Nanobody variants against Immunity protein 8

The target is Immunity protein 8 from Chryseobacterium, or possibly one domain of it: MKDCQFELYNLKTDHLNIIITFSIEDKIVIYGCEIGDVVRKITGNFDYEYYLTINRLNLIQLKLMKGLKSFEELKEFFIKNFSGENCIEEVKKFCFQNFIRYEFSVWR

The binder starts as this nanobody, numbered sequentially rather than by an antibody scheme: EVQLLESGGGEVQPGGSLRLSCAASGFELSLYNSSWYRQAPGKQREWVSVIKIDDTIEYAESVKGRFTISRDNAKNTLYLQMSSLRAEDTAVYYCTSSLVGALGSLSGGAYWGQGTLVTVKP

In silico complex, binder last:
């Protein structure tokens, strides 16, 4: 089984650190971790961790719709289209516009 | 209460200069990405420039070399220095501030000002 974790966004500042990665197996899991004073002001806690999951059936739907036939094509599709500071919202928007369901959950 | 208040708009001759200001209250500009947008009559709102939380600065191609964005953290104020103004720069200019990552949706999205009108005489 291949390890399939890749970076979408990384920010390091005095007041906010963010790392967002995704993994590919039979589903897509996007993991985000945001830490710092800005997080505390918004959430009340110093950290904010979350997962966005596109399950197996919805991932199959996505691959068919976009003509993505290989692991490498799927990986490059996500990196090209969803890397950057707004990646979580861009993935949510994409899923909504293309009738692809996802789950978003916050750890804690 | 969160507020962004633009000022400095007005009428100017082609080739002239203006400096727009955006005073922020209720939050610290340095903790957000802050941008200028503009909307000309009958056109869609378009992005002009951004100064990011990590101090990265970017400009739309149409304004590069003519416009300069800056931020004064002590005054909690965003600026747009505009020079070599052209008729196509006529628009209402808006400042906006937003969080990156997933935090933006928790805070209710981006904050927007009401806009300031810039008119470059034909």
């Amino acid at each position: 089984m291949k390890d399939c974790q890749f970076e979408l966004y990384n920010l390091k500042t005095d007041h906010l650190n963010i790392i967002i990665t995704f993994s590919i197996e039979d589903k897509i899991v996007i993991y985000g971790c945001e830490i710092g004073d800005v997080v505390r002001k918004i959430t009340g806690n110093f950290d904010y961790e979350y997962y966005l999951t596109i399950n197996r059936l919805n991932l199959i739907q996505l691959k068919l719709m976009k003509g993505l036939k290989s692991f490498e094509e799927l990986k490059e599709f996500f990196i090209k289209n969803f890397s950057g500071e707004n990646c979580i919202e861009e993935v949510k928007k994409f899923c909504f516009q293309n009738f692809i369901r996802y789950e978003f959950s916050v750890w804690r | 209460e969160v507020q962004l208040l633009e000022s400095g708009g007005g009428e100017v001759q082609p080739g002239g200069s203006l400096r727009l200001s955006c005073a922020a209250s209720g939050f610290e500009l340095s903790l957000y990405n802050s941008s200028w947008y503009r909307q000309a009559p009958g056109k869609q709102r378009e992005w002009v420039s951004v100064i990011k939380i990590d101090d990265t600065i970017e400009y739309a191609e149409s304004v590069k070399g003519r416009f300069t964005i800056s931020r004064d953290n002590a005054k909690n104020t965003l600026y747009l220095q505009m020079s070599s103004l052209r008729a196509e720069d006529t628009a209402v200019y808006y400042c906006t501030s937003s969080l990156v990552g997933a935090l933006g949706s928790l805070s209710g999205g981006a904050y927007w000002g009401q806009g300031t009108l810039v008119t470059v005489k034909p």

The site spans helices, strands and loops. The nanobody's CDR3 lies against the target's Val39, Ile42, Tyr48 and Tyr50, CDR1 meets His15, Val38 and Lys41, and CDR2 covers Leu11 and Leu16. All three loops reach the target's Glu85. Nothing here was measured: the structures and binding outcomes are all predictions. Each step mutates the parent, meaning the best design so far.

We begin in CDR3 with Ala102Gly. The alanine rests on the target's Tyr50 and makes a backbone hydrogen bond to Glu34. The variant ranks better and becomes the parent. Glycine keeps that bond and adds one to Tyr50, while the binder's Val100 reaches target Tyr9 and its Leu103 engages target Glu34 and Val38. Removing the methyl group probably lets the loop settle closer.

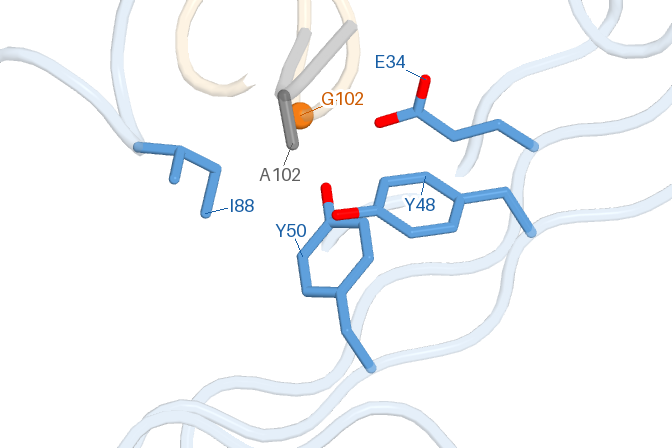
Ala102Gly, with the old side chain in gray, the new residue in orange, and target Glu34, Tyr48, Tyr50 and Ile88 in blue. Here and below, any dashes link polar atoms that lie close in one sampled model; only those that persist from model to model count as bonds in the text.

Ser105Asn replaces a serine that hydrogen-bonds to the target's Glu89 and Lys92. This one is predicted to bind worse. Asparagine only grazes those residues, suggesting that its longer amide cannot reproduce the geometry of the small hydroxyl. Serine stays.

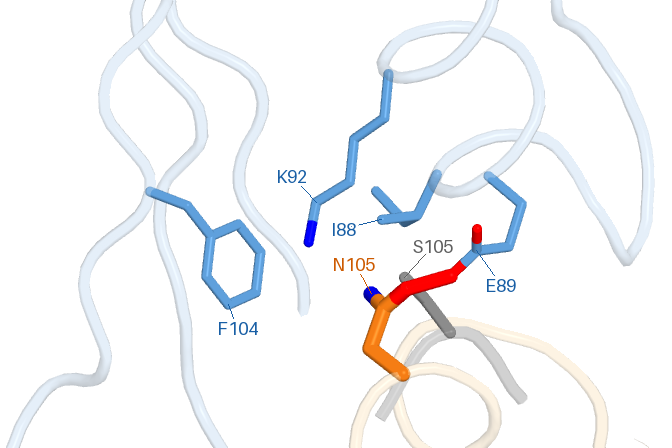
Ser105Asn beside target Ile88, Glu89, Lys92 and Phe104.

In CDR1, Leu31Tyr changes a leucine lying against the target's His15, Val38 and Lys41. The result is superior by the score, and we carry it forward. Tyrosine touches His15 and Val38 but not Lys41, which also loses its salt bridge to the binder's Glu28. A flat ring may suit this surface, though the contacts alone do not explain the gain.

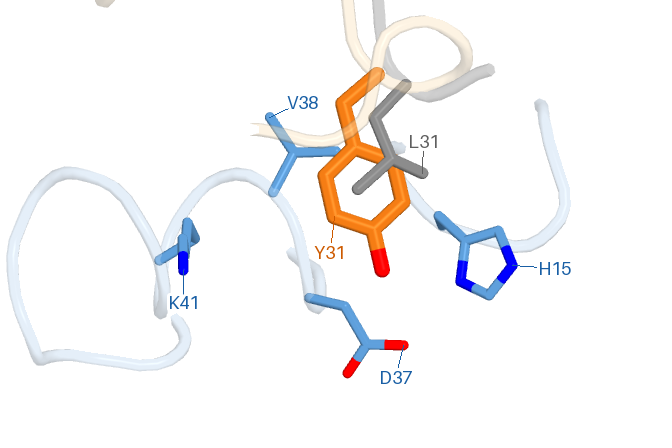
Leu31Tyr with target His15, Asp37, Val38 and Lys41.

Gly102Leu alters the glycine whose backbone bonds to target Glu34 and Tyr50. It ranks far worse. Leucine contacts the target's Tyr48, Tyr50 and Phe104, but the bond to Tyr50 goes, as does the one from binder Ser105 to target Lys92. The added bulk seems to displace the loop.

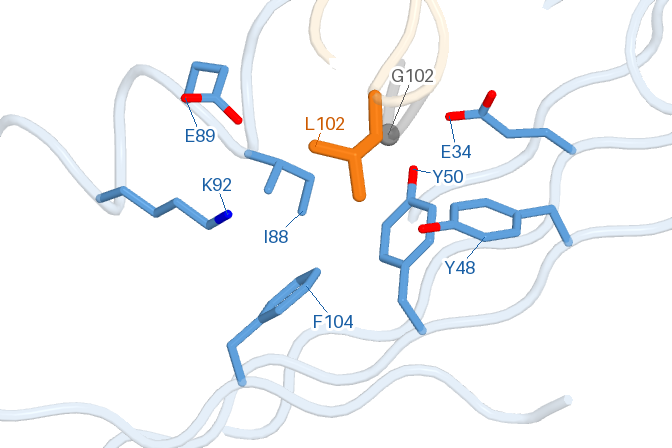
Gly102Leu among target Glu34, Tyr48, Tyr50 and Phe104.

With Tyr31Val, we exchange the ring resting on target His15 and Val38. Predicted binding is far worse. Valine touches the same residues, so the difference may lie in how fully a short, branched side chain covers them.

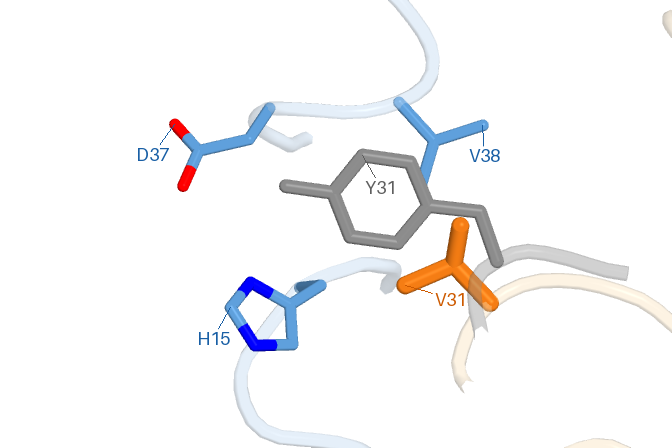
Tyr31Val near target His15, Asp37 and Val38.

Gly102Pro returns us to the glycine bonded to target Glu34 and Tyr50. By the score, it is far inferior. Proline sits against the target's Tyr50, Ile88 and Phe104, but the backbone hydrogen bonds of binder residues 101 to 103 disappear. Proline has no amide hydrogen and restricts the backbone, which plausibly disturbs its neighbours too.

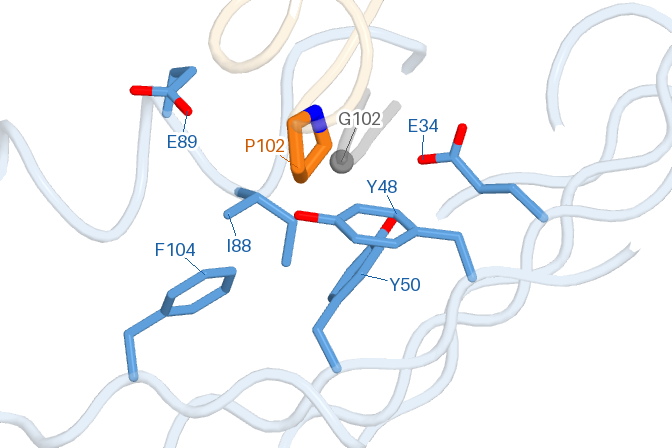
Gly102Pro beside target Glu34, Tyr50, Ile88 and Phe104.

Next door, Gly101Val changes a residue that bonds backbone to backbone with target Glu85. The variant ranks far worse. It cannot be placed reliably on the target, so we have no new contacts to read. Valine may lack room here, or resist a backbone shape that glycine adopts easily.

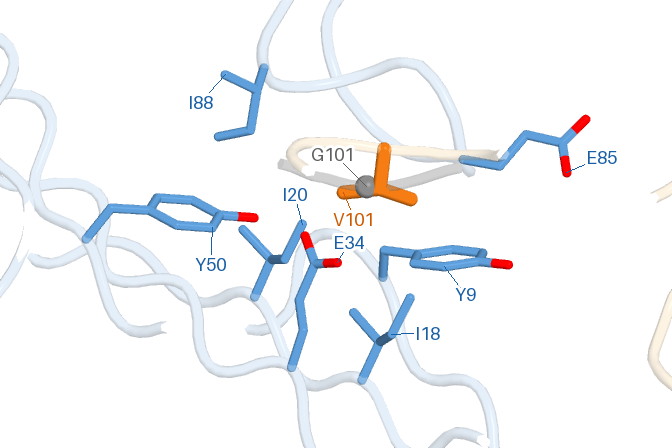
Gly101Val with target Tyr9, Ile18, Ile20, Glu34 and Glu85.

Asn33Pro replaces the CDR1 asparagine that hydrogen-bonds to target Glu85. It is predicted to bind far worse, and no dependable bound structure emerges. Proline cannot donate a hydrogen bond and might also distort the nanobody's local fold.

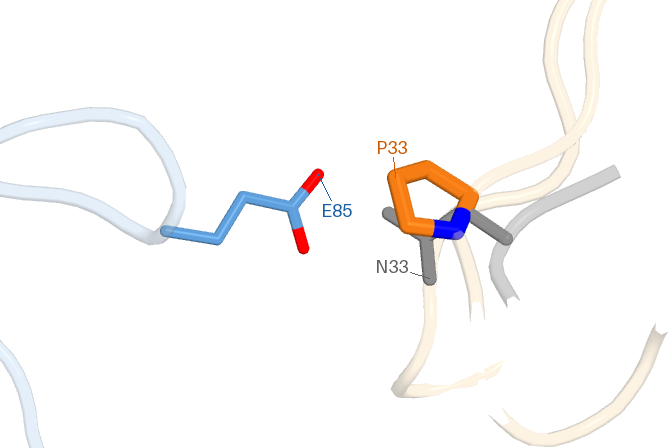
Asn33Pro with target Glu85.

Gly104Gln adds a side chain at a CDR3 position with no consistent target contact. This step ranks better and gives us a new parent. Glutamine hydrogen-bonds to the target's Asn86 and lies against both Asn86 and Glu89. Binder Ser105 gains a backbone bond to target Glu89, and binder Leu106 meets target Ile42. Together these probably outweigh the lost backbone bond between binder Leu103 and target Glu34.

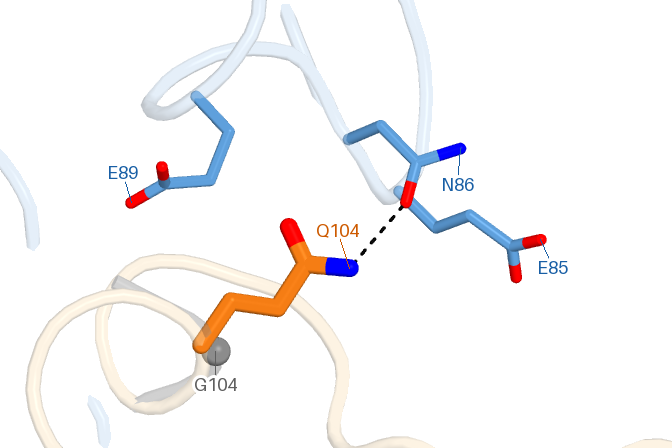
Gly104Gln near target Glu85, Asn86 and Glu89.

On that parent, Gly102Tyr replaces the glycine bonded to target Glu34 and Tyr50. It ranks worse. The ring contacts the target's Tyr48, Tyr50, Ile88 and Phe104 and bonds to Lys92. However, the backbone bond to Tyr50 is lost, along with binder Lys52's salt bridge to target Glu85 and binder Gln104's bond to target Asn86. Making room for the ring apparently costs more than it returns.

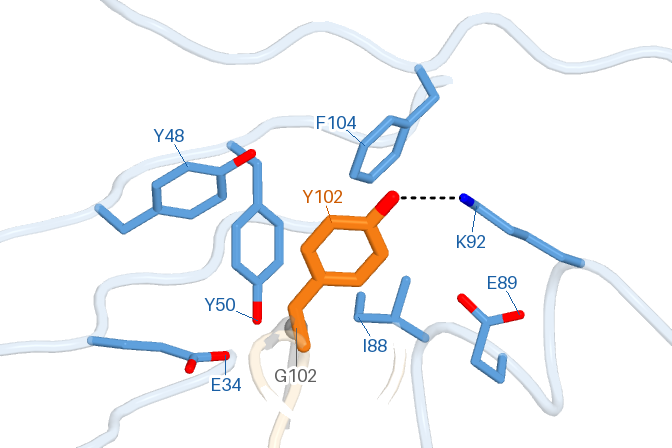
Gly102Tyr among target Tyr48, Tyr50, Ile88, Lys92 and Phe104.

Gly102Ala restores the starting residue where glycine bonds to target Glu34 and Tyr50. The reversion is inferior by the score. Alanine touches target Tyr48 and Tyr50 but gives up the Tyr50 hydrogen bond, and binder Leu103 leaves Tyr48. As the first step suggested, even a methyl group appears to get in the way.

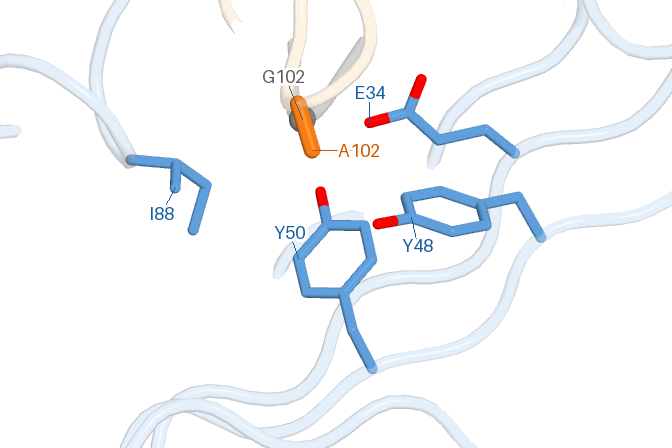
Gly102Ala beside target Glu34, Tyr48, Tyr50 and Ile88.

Asn33Arg puts a positive charge in place of the asparagine bonded to target Glu85. Binding is predicted to be worse. Arginine forms a salt bridge with Glu85 and a hydrogen bond to target Asn86, but binder Lys52 loses its own bridge to Glu85, and binder Ile53 leaves target Leu16. The new charge likely competes for a partner already taken.

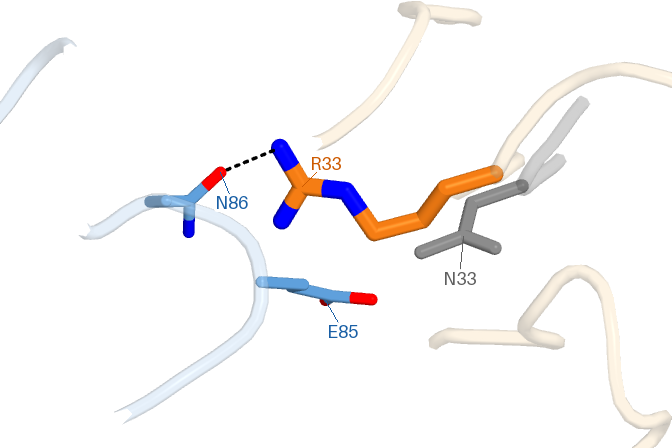
Asn33Arg with target Glu85 and Asn86.

In CDR2, Asp54Leu swaps an aspartate that leans on target Leu11. The mutation ranks worse. Leucine touches target Leu11 and Thr13, and binder Glu28 regains its bridge to target Lys41, but binder Ile53 slips off target Leu16 and binder Gln104 fits less closely against target Asn86. The cause is unclear, though this position may prefer a polar group.

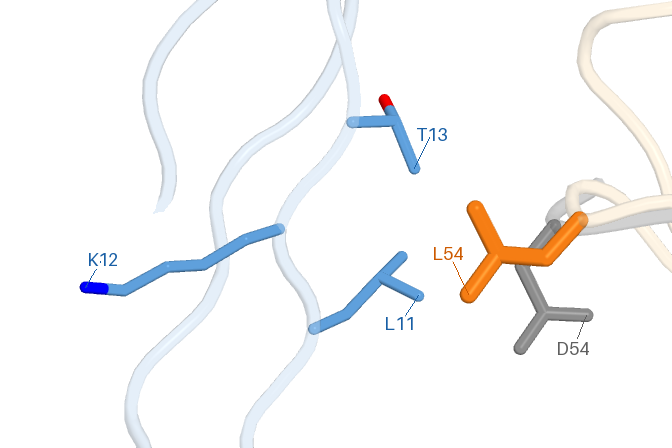
Asp54Leu near target Leu11, Lys12 and Thr13.

Val100Ala shortens a CDR3 side chain that presses against target Glu85. The variant is far inferior by the score. Alanine touches target Tyr9 instead, and the other contacts hold. That points to a local effect, with valine probably filling space that alanine leaves empty.

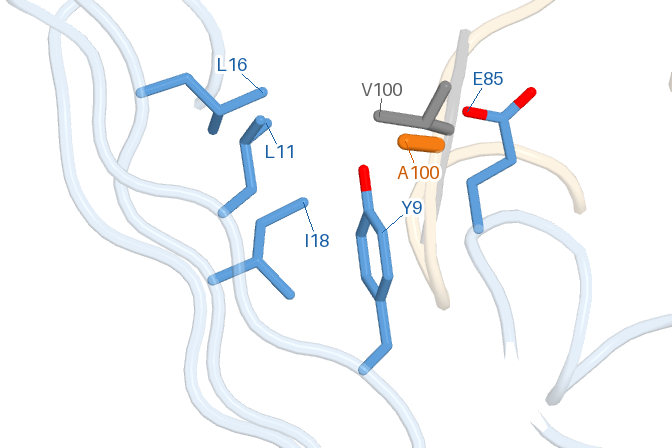
Val100Ala among target Tyr9, Leu11, Leu16, Ile18 and Glu85.

Tyr31Ile revisits the tyrosine on target His15 and Val38. It ranks far worse. Isoleucine keeps Val38 but loses His15, and the return of the bridge from binder Glu28 to target Lys41 does not compensate. Since leucine, valine and isoleucine all trail tyrosine, hydrophobicity alone seems insufficient here.

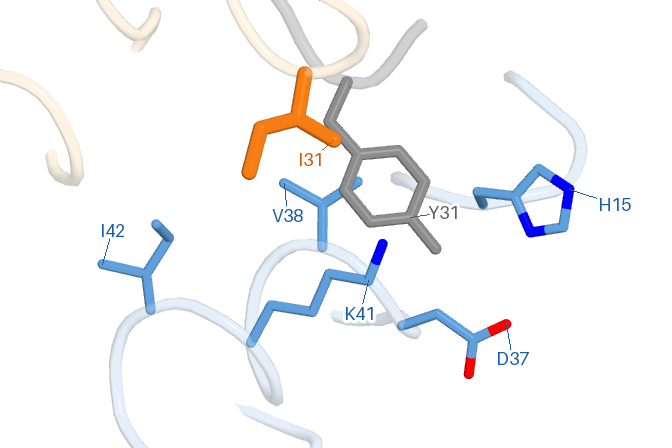
Tyr31Ile beside target His15, Val38, Lys41 and Ile42.

Gly102Arg puts a long, charged side chain where glycine's backbone bonds to target Glu34 and Tyr50. This variant is predicted to bind far worse. Arginine keeps the Glu34 bond, lies against the target's Tyr48, Tyr50, Ile88 and Phe104 and forms a salt bridge with Glu89, but it also sits close to the positive charge of target Lys92. The Tyr50 hydrogen bond is lost, as are binder Lys52's bridge to target Glu85, binder Leu103's contact with target Tyr48 and binder Gln104's bond to target Asn86. Repulsion may contribute, but every replacement tried here lacks the Tyr50 bond, which suggests that a side chain holds the backbone away from it.

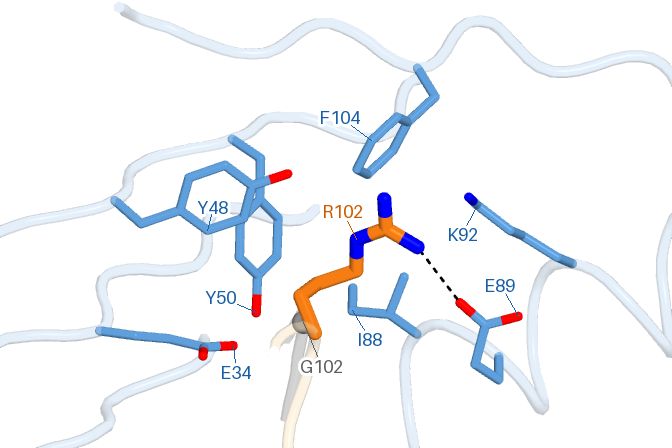
Gly102Arg among target Glu34, Tyr48, Tyr50, Glu89 and Lys92.

The best design of the series carries Leu31Tyr + Ala102Gly + Gly104Gln. It ranks far better than the start, and its interface is predicted with confidence. Its sequence is: EVQLLESGGGEVQPGGSLRLSCAASGFELSYYNSSWYRQAPGKQREWVSVIKIDDTIEYAESVKGRFTISRDNAKNTLYLQMSSLRAEDTAVYYCTSSLVGGLQSLSGGAYWGQGTLVTVKP

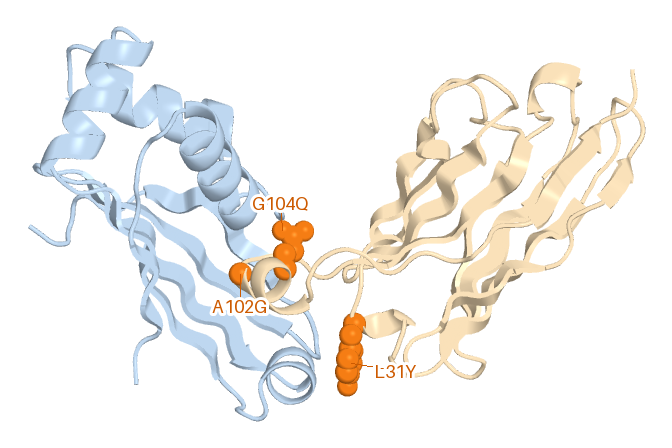
The whole final complex, with the target in pale blue, the binder in pale orange and the side chains that differ from the start as orange spheres.

So what does this target want from a binder? The predictions favor a CDR3 that brings its backbone close, with Gly101 bonding to target Glu85 and Gly102 to target Glu34 and Tyr50. Around those glycines, they favor the bulk of valine at 100, a glutamine at 104 that reaches target Asn86, and a small hydroxyl at 105 for target Glu89 and Lys92. The binder's leucines at 99, 103 and 106, never varied here, cover the hydrophobic patch of target Val39, Ile42 and Tyr48.

Outside CDR3, the predictions favor an aromatic tyrosine at 31 over target His15 and Val38, a neutral Asn33 sharing target Glu85 with the binder's Lys52, and aspartate over leucine at 54. They argue against valine at 101, side chains at 102, aliphatic residues at 31, proline or arginine at 33, and trimming Val100. At this site, a new contact has to be weighed against the hydrogen bonds and salt bridges it displaces.